A minibinder for a STAS/SEC14 domain-containing protein from Verrucomicrobiota

Target, the STAS/SEC14 domain-containing protein: MPYKTEWRNRGVCWTYTGTVSGEDILKSNLDIYGDERFDDLKYQIVNLLEAEKIEVSERHMQKVAHLDAAAARTNKRVRVAVVAADKDARLLHELYVKHLSDGGWTSKLFDSIESAEAWVK

Starting binder, a 94-residue minibinder: MSRAARRYREYARGDPEARREVEQFVRKWARANAEFAREVGSEEAYAIGMEDLFPMVTQRFGLSREEVRRILRRLERDDPELREILREVYRGAR

Predicted structure:
Amino acid sequence: MPYKTEWRNRGVCWTYTGTVSGEDILKSNLDIYGDERFDDLKYQIVNLLEAEKIEVSERHMQKVAHLDAAAARTNKRVRVAVVAADKDARLLHELYVKHLSDGGWTSKLFDSIESAEAWVK
Amino acid sequence: MSRAARRYREYARGDPEARREVEQFVRKWARANAEFAREVGSEEAYAIGMEDLFPMVTQRFGLSREEVRRILRRLERDDPELREILREVYRGAR
Repeated sequence: MPYKTEWRNRGVCWTYTGTVSGEDILKSNLDIYGDERFDDLKYQIVNLLEAEKIEVSERHMQKVAHLDAAAARTNKRVRVAVVAADKDARLLHELYVKHLSDGGWTSKLFDSIESAEAWVK
Repeated sequence: MSRAARRYREYARGDPEARREVEQFVRKWARANAEFAREVGSEEAYAIGMEDLFPMVTQRFGLSREEVRRILRRLERDDPELREILREVYRGAR
């Protein structure tokens, strides 16, 4: 698996490694939305710092954003912290936010785990 | 260990609370998908969200895709709020 899912107290953190596909991102999100712990979830940390390559199409980012937009209507209080340093991850985050639409979750980009964790506290 | 299997057993034997719990979860997500689709004016957004709903329900309650589809058809027919939202999605998506 090119990702590891860590459940925390009202939070979840994914750490992605290697080549990350759009299907990996979809699956990692679907894994938690069917889990009852999502009902009271407060934050998600998407850690891409260890990813070697991100191969995600705009079509896949649209699907992920649509999934999260629907999830946001079932739980409005989730903060999404995306942790990444490279240009490709930043561009994908912009596409995600564009397709997520207004009124959903707040998603922010961080360049360190420490800053992301401080923000979701 | 098999929280979904335990939930499915109660559902399959017709336990009223188990049946309501499944229906509430499916209704909540179907409405959420429809509301988002209305907001963005996209029939495709609804279709994407509904395809994702099947594995979520199976993961949580153990229902088959067929069983979830049957519930969805009933809700789309009978839930007045869902029907109105979807009417707007299909009218406004063009």

All structures and outcomes here are computed, not measured: each verdict comes from a structure prediction model's score for the interface, no assay has been run, and whether any design really binds is unknown.

The first mutant applies two edits to the starting design, which serves as the parent sequence: p.Glu39Asp in binder helix 2 and p.Gln59Tyr in helix 3. What happens to predicted binding?

Prediction: binding is reduced, so the parent sequence stays as it is. Asp39 keeps Glu39's salt bridge with target Arg73 but loses the hydrogen bond to target Ser101. Gln59 uses its side chain to bond the backbone of target Asp31 and lies against Asp31 and Gly34; Tyr59 instead contacts target Gly34 and Asp35, with a hydrogen bond to Asp35. One plausible factor is that the shorter Asp39 no longer reaches Ser101, though the two edits are not separated.

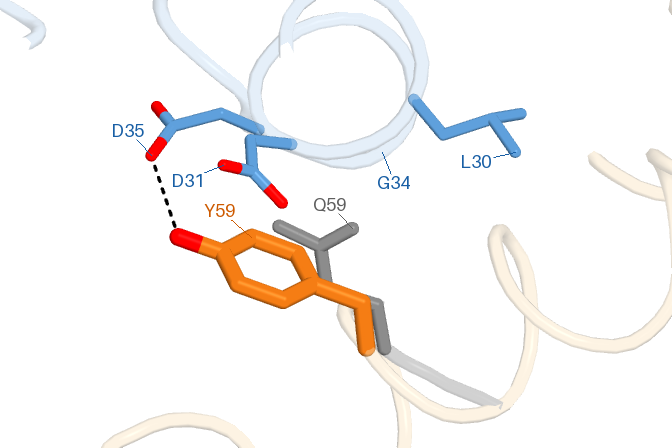
Close-up of p.Gln59Tyr, with the old side chain in gray, the new one in orange, and target Leu30, Asp31, Gly34 and Asp35 in blue. Throughout, dashed lines are the polar contacts of just the one model drawn; the text follows the consensus of the predictions, so the two can differ.

The next mutant changes the same parent sequence at three places: p.Val40Ser in helix 2, and p.Met56His and p.Gln59Pro in helix 3. Does it hold on to the target?

Prediction: a large loss, and the parent sequence is kept. The model settles on no reliable placement, so the new residues' contacts cannot be read. Before the edits, Val40 has no steady target contact, Met56 rests against target Leu30, Tyr33 and Gly34, and Gln59 bonds the backbone of Asp31. Proline tends to disrupt helices, which may contribute here.

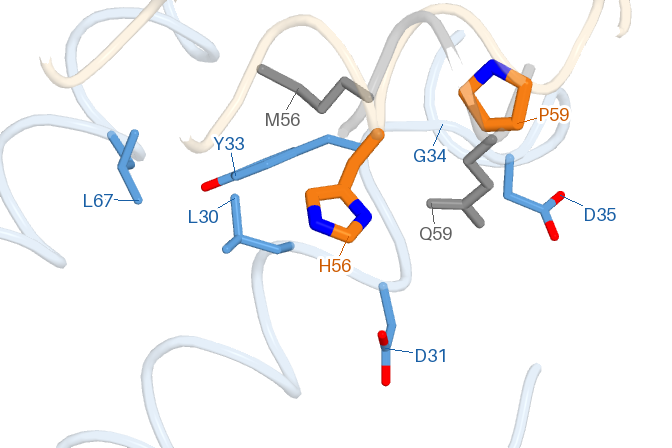
Close-up of p.Met56His and p.Gln59Pro, with target Leu30, Asp31, Tyr33, Gly34, Asp35 and Leu67.

Now take p.Trp29Val and p.Glu39Ile in helix 2 together with p.Met56Asn in helix 3. Is this mutant superior or inferior to the parent sequence?

Prediction: far inferior by the score, so nothing is carried forward. Again the binder has no dependable predicted position. In the parent sequence, Trp29 covers target Tyr33, Ala70, Ala71 and Thr74, Glu39 pairs with Arg73 and bonds Ser101, and Met56 lies against Leu30, Tyr33 and Gly34. Valine is much smaller than tryptophan and probably cannot cover the same surface, but the three edits share the loss.

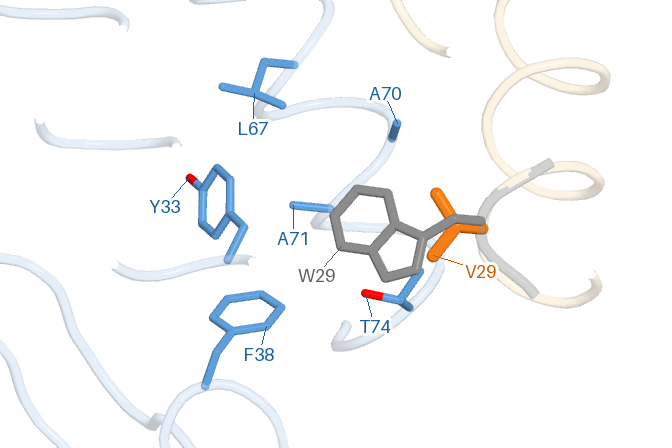
Close-up of p.Trp29Val, laid onto the earlier design's pose, with target Tyr33, Phe38, Leu67, Ala70, Ala71 and Thr74.

What follows from p.Arg3Lys in helix 1, p.Asn33Leu in helix 2 and p.Arg60Ile in helix 3, made together?

Prediction: binding is essentially unchanged, and the parent sequence remains. Arg3 loses its salt bridge with target Glu36, as Lys3 finds no steady partner. Leu33 settles against target Ala70, which Asn33 only grazes. Ile60 keeps Arg60's contact with Gly34 but gives up Glu36 and the salt bridge with Asp39. Elsewhere, Arg7 loses its Glu36 salt bridge, Trp29 trades Thr74 for Leu67, Asp52 leaves Leu30, and Ile48 gains Arg59 and Gln62. The added nonpolar contacts may offset the lost charge pairs.

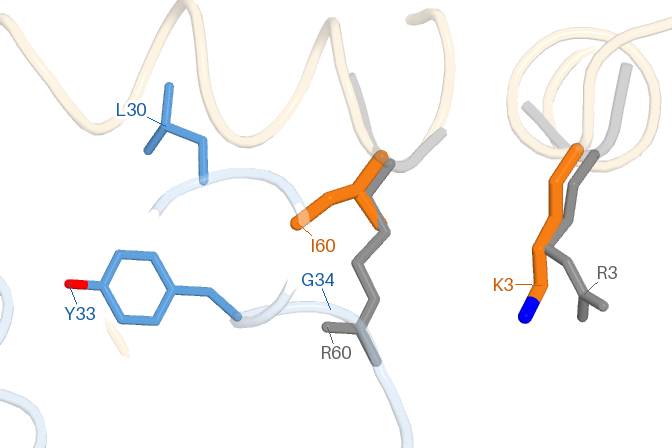
Close-up of p.Arg60Ile and p.Arg3Lys, with the old binder laid onto the new pose and target Leu30, Tyr33 and Gly34 shown.

Suppose p.Glu35Pro in helix 2 is combined with p.Arg60Leu in helix 3. Which way does the score move?

Prediction: sharply down, with predicted binding much weaker and the parent sequence retained. No trustworthy arrangement emerges for either new residue. Glu35 normally forms a salt bridge with target Arg73 and lies against it, while Arg60 pairs with Asp39 and touches Gly34 and Glu36. Proline can neither carry Glu35's charge nor sit easily within a helix, so it is a reasonable suspect, though not an isolated one.

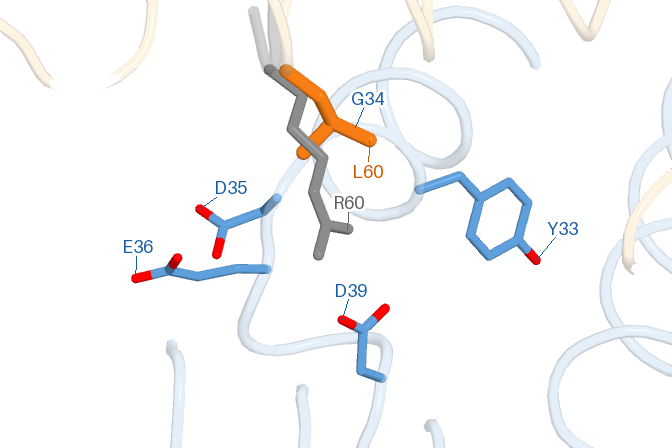
Close-up of p.Arg60Leu, laid onto the earlier design's pose, with target Tyr33, Gly34, Asp35, Glu36 and Asp39.

Consider p.Glu39Thr in helix 2 and p.Gln59His in helix 3. Does this mutant match the parent sequence?

Prediction: no, there is a predicted loss, and the parent sequence stands. Glu39's salt bridge with target Arg73 and hydrogen bond to Ser101 both vanish, and Thr39 makes no steady contact in their place. His59 lies against target Gly34 and Asp35, without Gln59's bond to the Asp31 backbone. Arg7 gains packing against Glu36, while Asp52 loses Leu67. Threonine is uncharged, so it cannot replace the salt bridge; how much His59 adds to the loss is unknown.

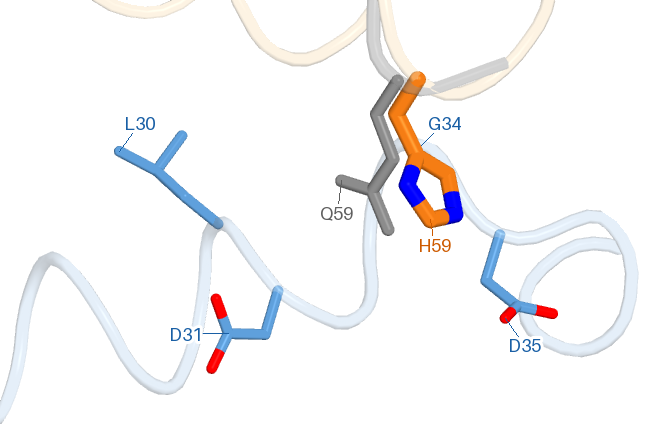
Close-up of p.Gln59His, with target Leu30, Asp31, Gly34 and Asp35.

Three edits now fall in helix 2: p.Ala32Ile, p.Asn33Thr and p.Phe36Met. How does the mutant fare?

Prediction: predicted binding is far weaker, the binder adopts a different pose, and the parent sequence is kept. Ala32 fits against target Ala70 and Arg73, whereas Ile32 only brushes Tyr33, Leu67 and Ala70. Thr33 loses even Asn33's slight touch on Ala70. Met36 meets Leu67 and Ala70 instead of Phe36's partners, His66 and Ala69. The larger Ile32 may not fit where alanine does, but the edits cannot be told apart.

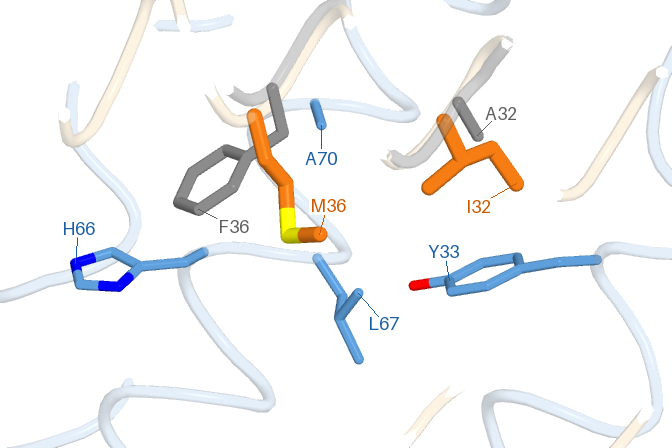
Close-up of p.Phe36Met and p.Ala32Ile, with the old binder laid onto the new pose and target Tyr33, His66, Leu67 and Ala70 shown.

What if p.Phe36Met in helix 2 is paired with p.Arg60Lys in helix 3?

Prediction: binding is reduced, and the parent sequence does not change. Met36 keeps Phe36's contacts with target His66 and Ala69. Lys60 bonds the backbone of Gly34 and lies against it, but lacks Arg60's salt bridge with Asp39 and its contact with Glu36. Phe25 gains Gly34, while Trp29 loses Thr74, Met56 loses Gly34, and Gln59 loses its bond to the Asp31 backbone. Losing the Asp39 pair is not a sufficient explanation, since the Ile60 mutant loses it too without a predicted penalty; the scattered losses may add up.

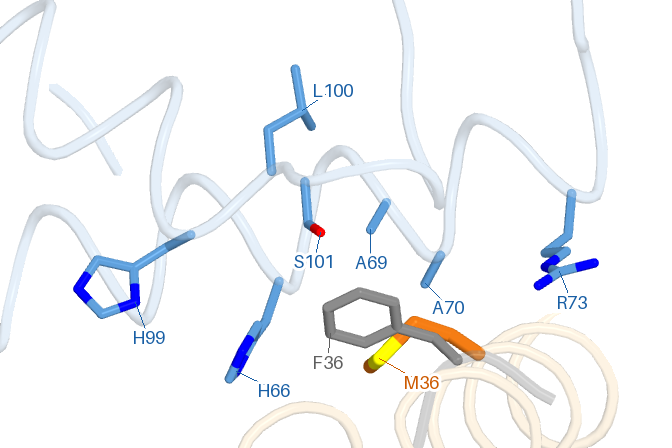
Close-up of p.Phe36Met, with target His66, Ala69, Ala70, Arg73, His99, Leu100 and Ser101.

Next come p.Phe25Leu in helix 2 and p.Arg60Trp in helix 3. Does the large aromatic residue help the mutant?

Prediction: the mutant is inferior by the score, leaving the parent sequence in place. Leu25 makes only slight contact with target Tyr33 and Gly34, much as Phe25 does with Tyr33. Trp60 bonds the Leu30 backbone and covers Asp31, Gly34 and Asp35, but gives up the Asp39 salt bridge. Gains also appear from Ile48 to Gln62, Pro55 to Leu30, and Gln59 to Asp31. Against them, Arg3 and Arg7 both lose salt bridges with Glu36, and Trp29 loses Thr74. The lost charge pairs plausibly outweigh the new contacts.

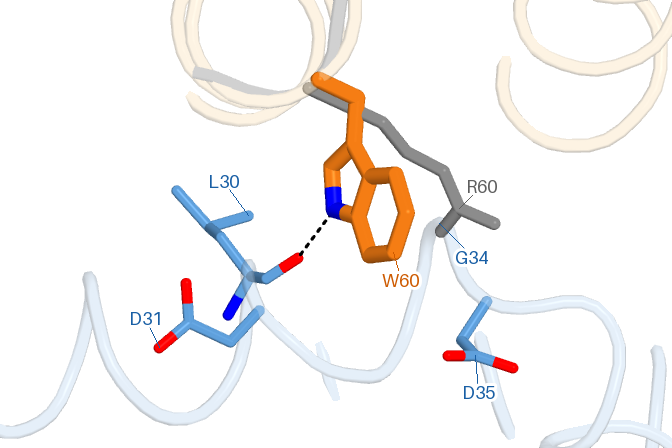
Close-up of p.Arg60Trp, with the old binder laid onto the new pose and target Leu30, Asp31, Gly34 and Asp35 shown.

Can the parent sequence absorb p.Arg3Thr in helix 1 and p.Phe25Gln in helix 2?

Prediction: it cannot; a large predicted loss follows, and both edits are dropped. The mutant has no well-defined placement on the target. Arg3 forms a salt bridge with target Glu36 that uncharged threonine cannot make, and Phe25 has only a faint contact with Tyr33. These contacts do not explain so large a drop, because the Lys3 mutant also loses the Glu36 pair and scores about the same as the parent sequence.

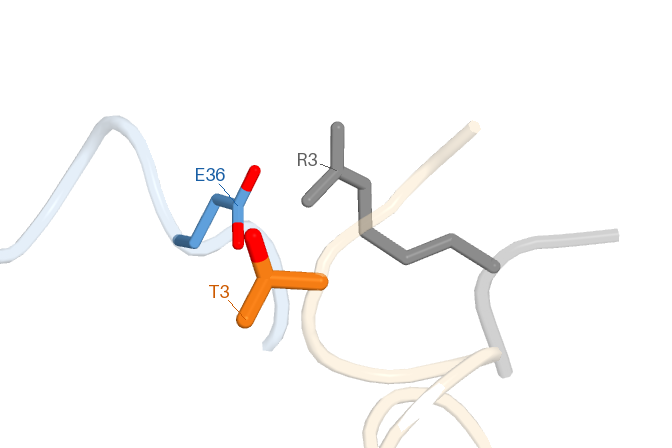
Close-up of p.Arg3Thr, laid onto the earlier design's pose, with target Glu36.

Two modest-looking edits are p.Ala32Ser in helix 2 and p.Arg60Gln in helix 3. Is their effect modest too?

Prediction: predicted binding is greatly reduced, and the parent sequence persists. Ser32 retains Ala32's contacts with target Ala70 and Arg73. Gln60 keeps only Gly34, losing Glu36 and the Asp39 salt bridge, which a neutral side chain cannot form. Arg7 loses its Glu36 salt bridge, Trp29 loses Thr74, and Asp52 loses Leu30; Phe25 gains Gly34, Ile48 gains Gln62, and Pro55 gains Leu30. The contacts leave the size of this fall unexplained.

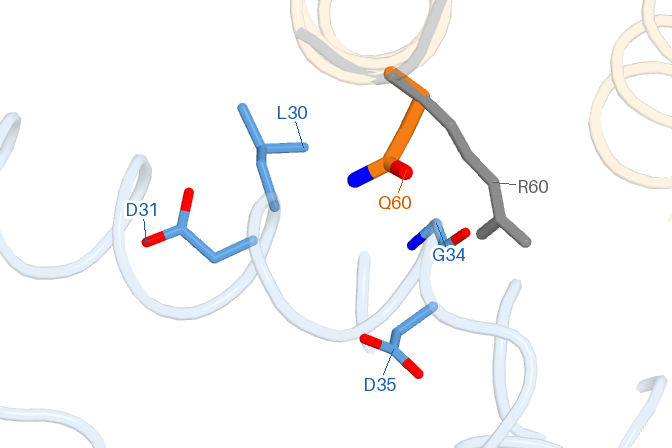
Close-up of p.Arg60Gln, with the old binder laid onto the new pose and target Leu30, Asp31, Gly34 and Asp35 shown.

A further helix 2 mutant combines p.Ala32Leu, p.Asn33Asp and p.Glu39Arg. What does reversing the charge at position 39 bring?

Prediction: a large loss for the combination, so the parent sequence is unchanged. The predicted position is too uncertain to assign new contacts. Beforehand, Ala32 fits against target Ala70 and Arg73, Asn33 grazes Ala70, and Glu39 pairs with Arg73 and bonds Ser101. Arg39 would bring a positive charge towards positive Arg73, and that repulsion may contribute.

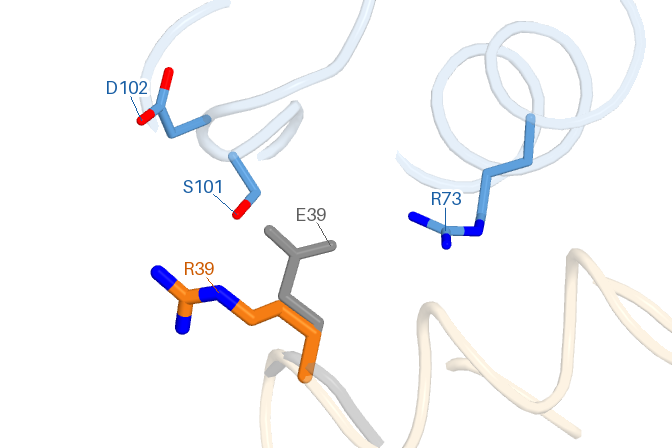
Close-up of p.Glu39Arg, laid onto the earlier design's pose, with target Arg73, Ser101 and Asp102.

Both edits of the following mutant lie in helix 3: p.Glu44Asp and p.Asp52Tyr. Better or worse?

Prediction: binding is improved, and this mutant becomes the new parent sequence. Asp44 preserves Glu44's salt bridge with target Arg59. Tyr52 rests against Leu26 and Leu30, where Asp52 touches Leu30 and Leu67. Arg7 also gains packing against Glu36, and Trp29 against Phe38. An uncharged aromatic side chain probably suits these leucines better than a charged one.

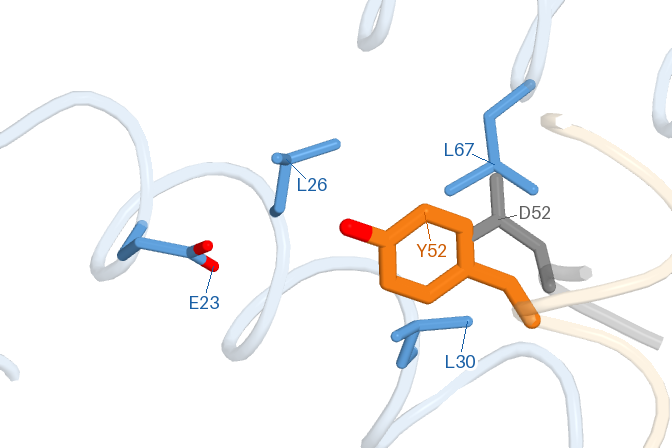
Close-up of p.Asp52Tyr, with target Glu23, Leu26, Leu30 and Leu67.

From this new parent sequence, helix 3 receives p.Asp44Glu, p.Tyr52Leu and p.Met56Ile. Where does the prediction go?

Prediction: the mutant is superior by the score and replaces the parent sequence. Glu44 still pairs with target Arg59. Leu52 reaches Leu26, Leu30 and Leu67, one leucine more than Tyr52, and Ile56 keeps Met56's contacts with Leu30 and Tyr33. Gln59 gains a bond to the Gly34 backbone but loses packing against Asp31, and Trp29 loses Phe38. Nonpolar Leu52 appears well matched to its leucine neighbours, though Ile56 may also contribute.

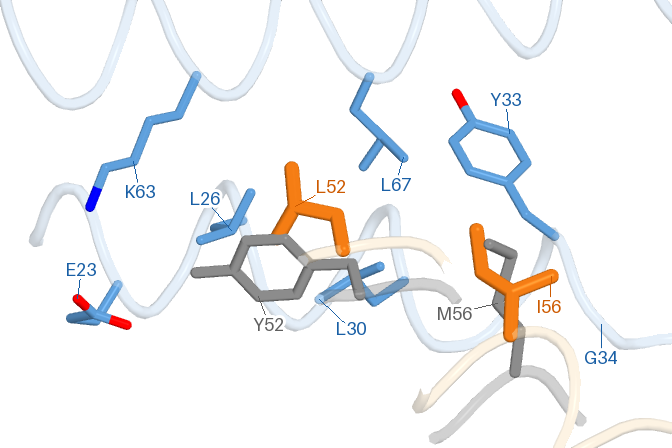
Close-up of p.Tyr52Leu and p.Met56Ile, with target Glu23, Leu26, Leu30, Tyr33, Gly34, Lys63 and Leu67.

Three polar or charged residues are replaced next: p.Arg7Asn in helix 1, p.Glu39Met in helix 2 and p.Gln59Met in helix 3. Does binding suffer?

Prediction: binding is about the same, so the parent sequence is not replaced. Asn7 only skims target Glu36, which Arg7 holds by a salt bridge. Met39 lies against Asp102, giving up Glu39's salt bridge with Arg73 and bond to the Gly103 backbone. Met59 contacts Asp31 and Gly34 without Gln59's bonds to their backbones. Packing by the two methionines may compensate for the polar contacts lost.

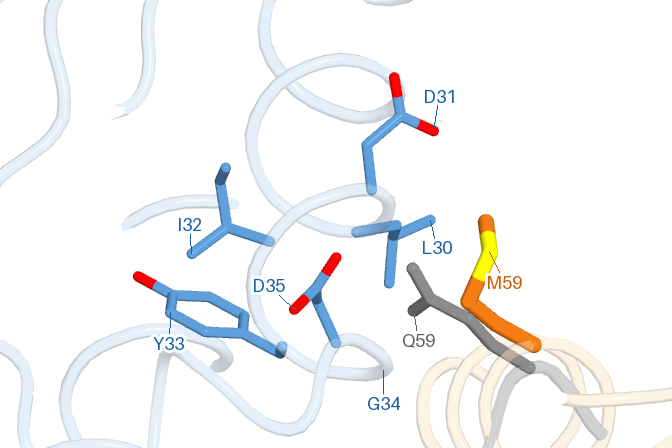
Close-up of p.Gln59Met, with target Leu30, Asp31, Ile32, Tyr33, Gly34 and Asp35.

What do p.Phe36His in helix 2 and p.Glu44Asp in helix 3 do together?

Prediction: there is a predicted gain, and the mutant becomes the parent sequence. His36 keeps Phe36's contacts with target His66 and Ala69 and adds a hydrogen bond to His66. Asp44 maintains the salt bridge with Arg59, and Ala45 now lies against His66. The polar ring of histidine can form a hydrogen bond that phenylalanine's cannot, a likely advantage, although the edit at position 44 comes with it.

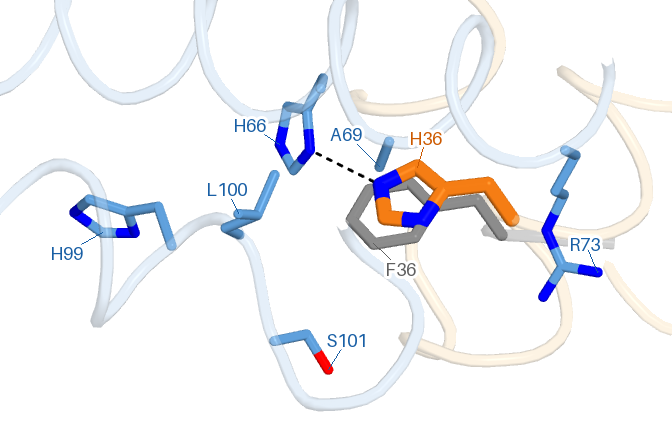
Close-up of p.Phe36His, with target His66, Ala69, Arg73, His99, Leu100 and Ser101.

Now p.His36Phe in helix 2 is joined by p.Arg7Met in helix 1 and p.Arg60Ser in helix 3. Is this parent sequence sensitive to the set?

Prediction: very; predicted binding is much weaker, and the parent sequence is retained. Phe36 contacts target His66, Ala69 and Arg73 but lacks the hydrogen bond. Met7 has no steady contact in place of Arg7's salt bridge with Glu36, and Ser60 bonds the Gly34 backbone without pairing with Asp39. Trp29 loses Thr74, Ala45 loses His66, and Gln59 loses its Gly34 backbone bond. Lys28 gains a salt bridge with Asp39, and Ile48 gains Arg59 and Gln62. Removing two positive charges facing acidic residues probably contributes.

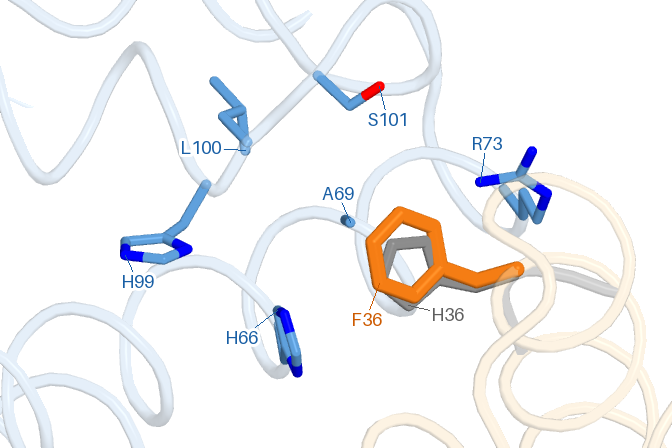
Close-up of p.His36Phe, with target His66, Ala69, Arg73, His99, Leu100 and Ser101.

How does the parent sequence respond to p.His36Met in helix 2 and p.Ala45Gly in helix 3?

Prediction: with a large loss, so neither edit is adopted. Met36 lies against target His66, Ala69 and Ala70 but cannot keep the hydrogen bond to His66. Gly45 loses Ala45's contact with His66, and Ile48 loses Lys63. Glycine has no side chain to fill the space and tends to loosen helices, which may add to the cost.

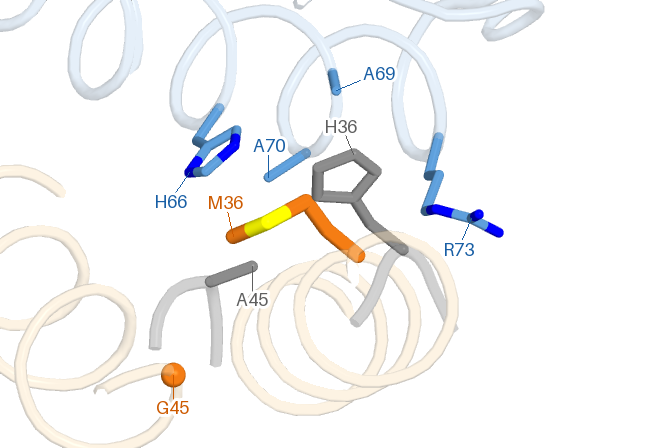
Close-up of p.His36Met and p.Ala45Gly, with target His66, Ala69, Ala70 and Arg73.

The overall best is therefore the mutant that introduced His36 and Asp44 together. Relative to the starting design it carries p.Phe36His, p.Glu44Asp, p.Asp52Leu and p.Met56Ile, and its predicted binding is far stronger.

Best binder sequence: MSRAARRYREYARGDPEARREVEQFVRKWARANAEHAREVGSEDAYAIGMELLFPIVTQRFGLSREEVRRILRRLERDDPELREILREVYRGAR

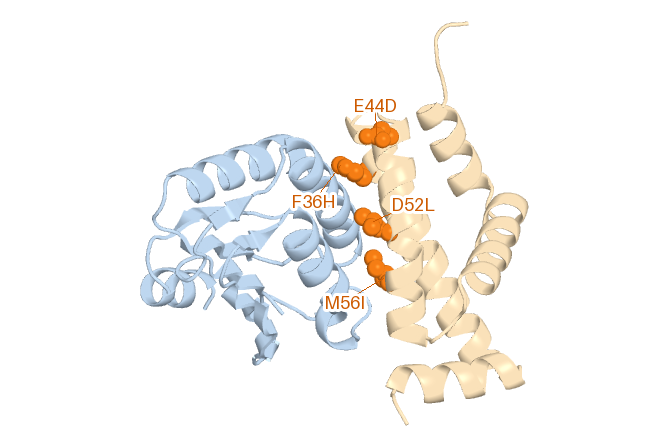
The whole final complex, with the target in pale blue, the binder in pale orange, and the side chains that differ from the start as orange spheres.

What does this target want from a binder? The predictions favor a nonpolar patch in helix 3, with Leu52 against target Leu26, Leu30 and Leu67, and Ile56 against Leu30 and Tyr33. Position 52 gives the clearest trend, from Asp to Tyr to Leu, though other edits accompany each step. At position 56, the polar His and Asn appear only in mutants that lose heavily.

In helix 2, the predictions favor broad Trp29 over Tyr33, Ala70, Ala71 and Thr74, small Ala32 beside Ala70 and Arg73, and His36 at His66 and Ala69. Every replacement of Ala32 falls in a strongly losing combination, and Met36 never appears in a gain.

Charges should complement the target: Arg7 for Glu36, Arg60 for Asp39, Glu35 and Glu39 for Arg73, and an acid at 44 for Arg59, where Asp and Glu are not separated. Some substitutions are tolerated in combination, namely Ile60, Asn7 and Met39, so no single one of these three pairs looks indispensable. Gln59 suits the Asp31 and Gly34 backbones; Met59 is tolerated in one combination, while Tyr, His and Pro accompany losses.

The predictions advise against proline within the helices, a positive charge facing Arg73, and glycine at 45, all with the caution that none was tried alone.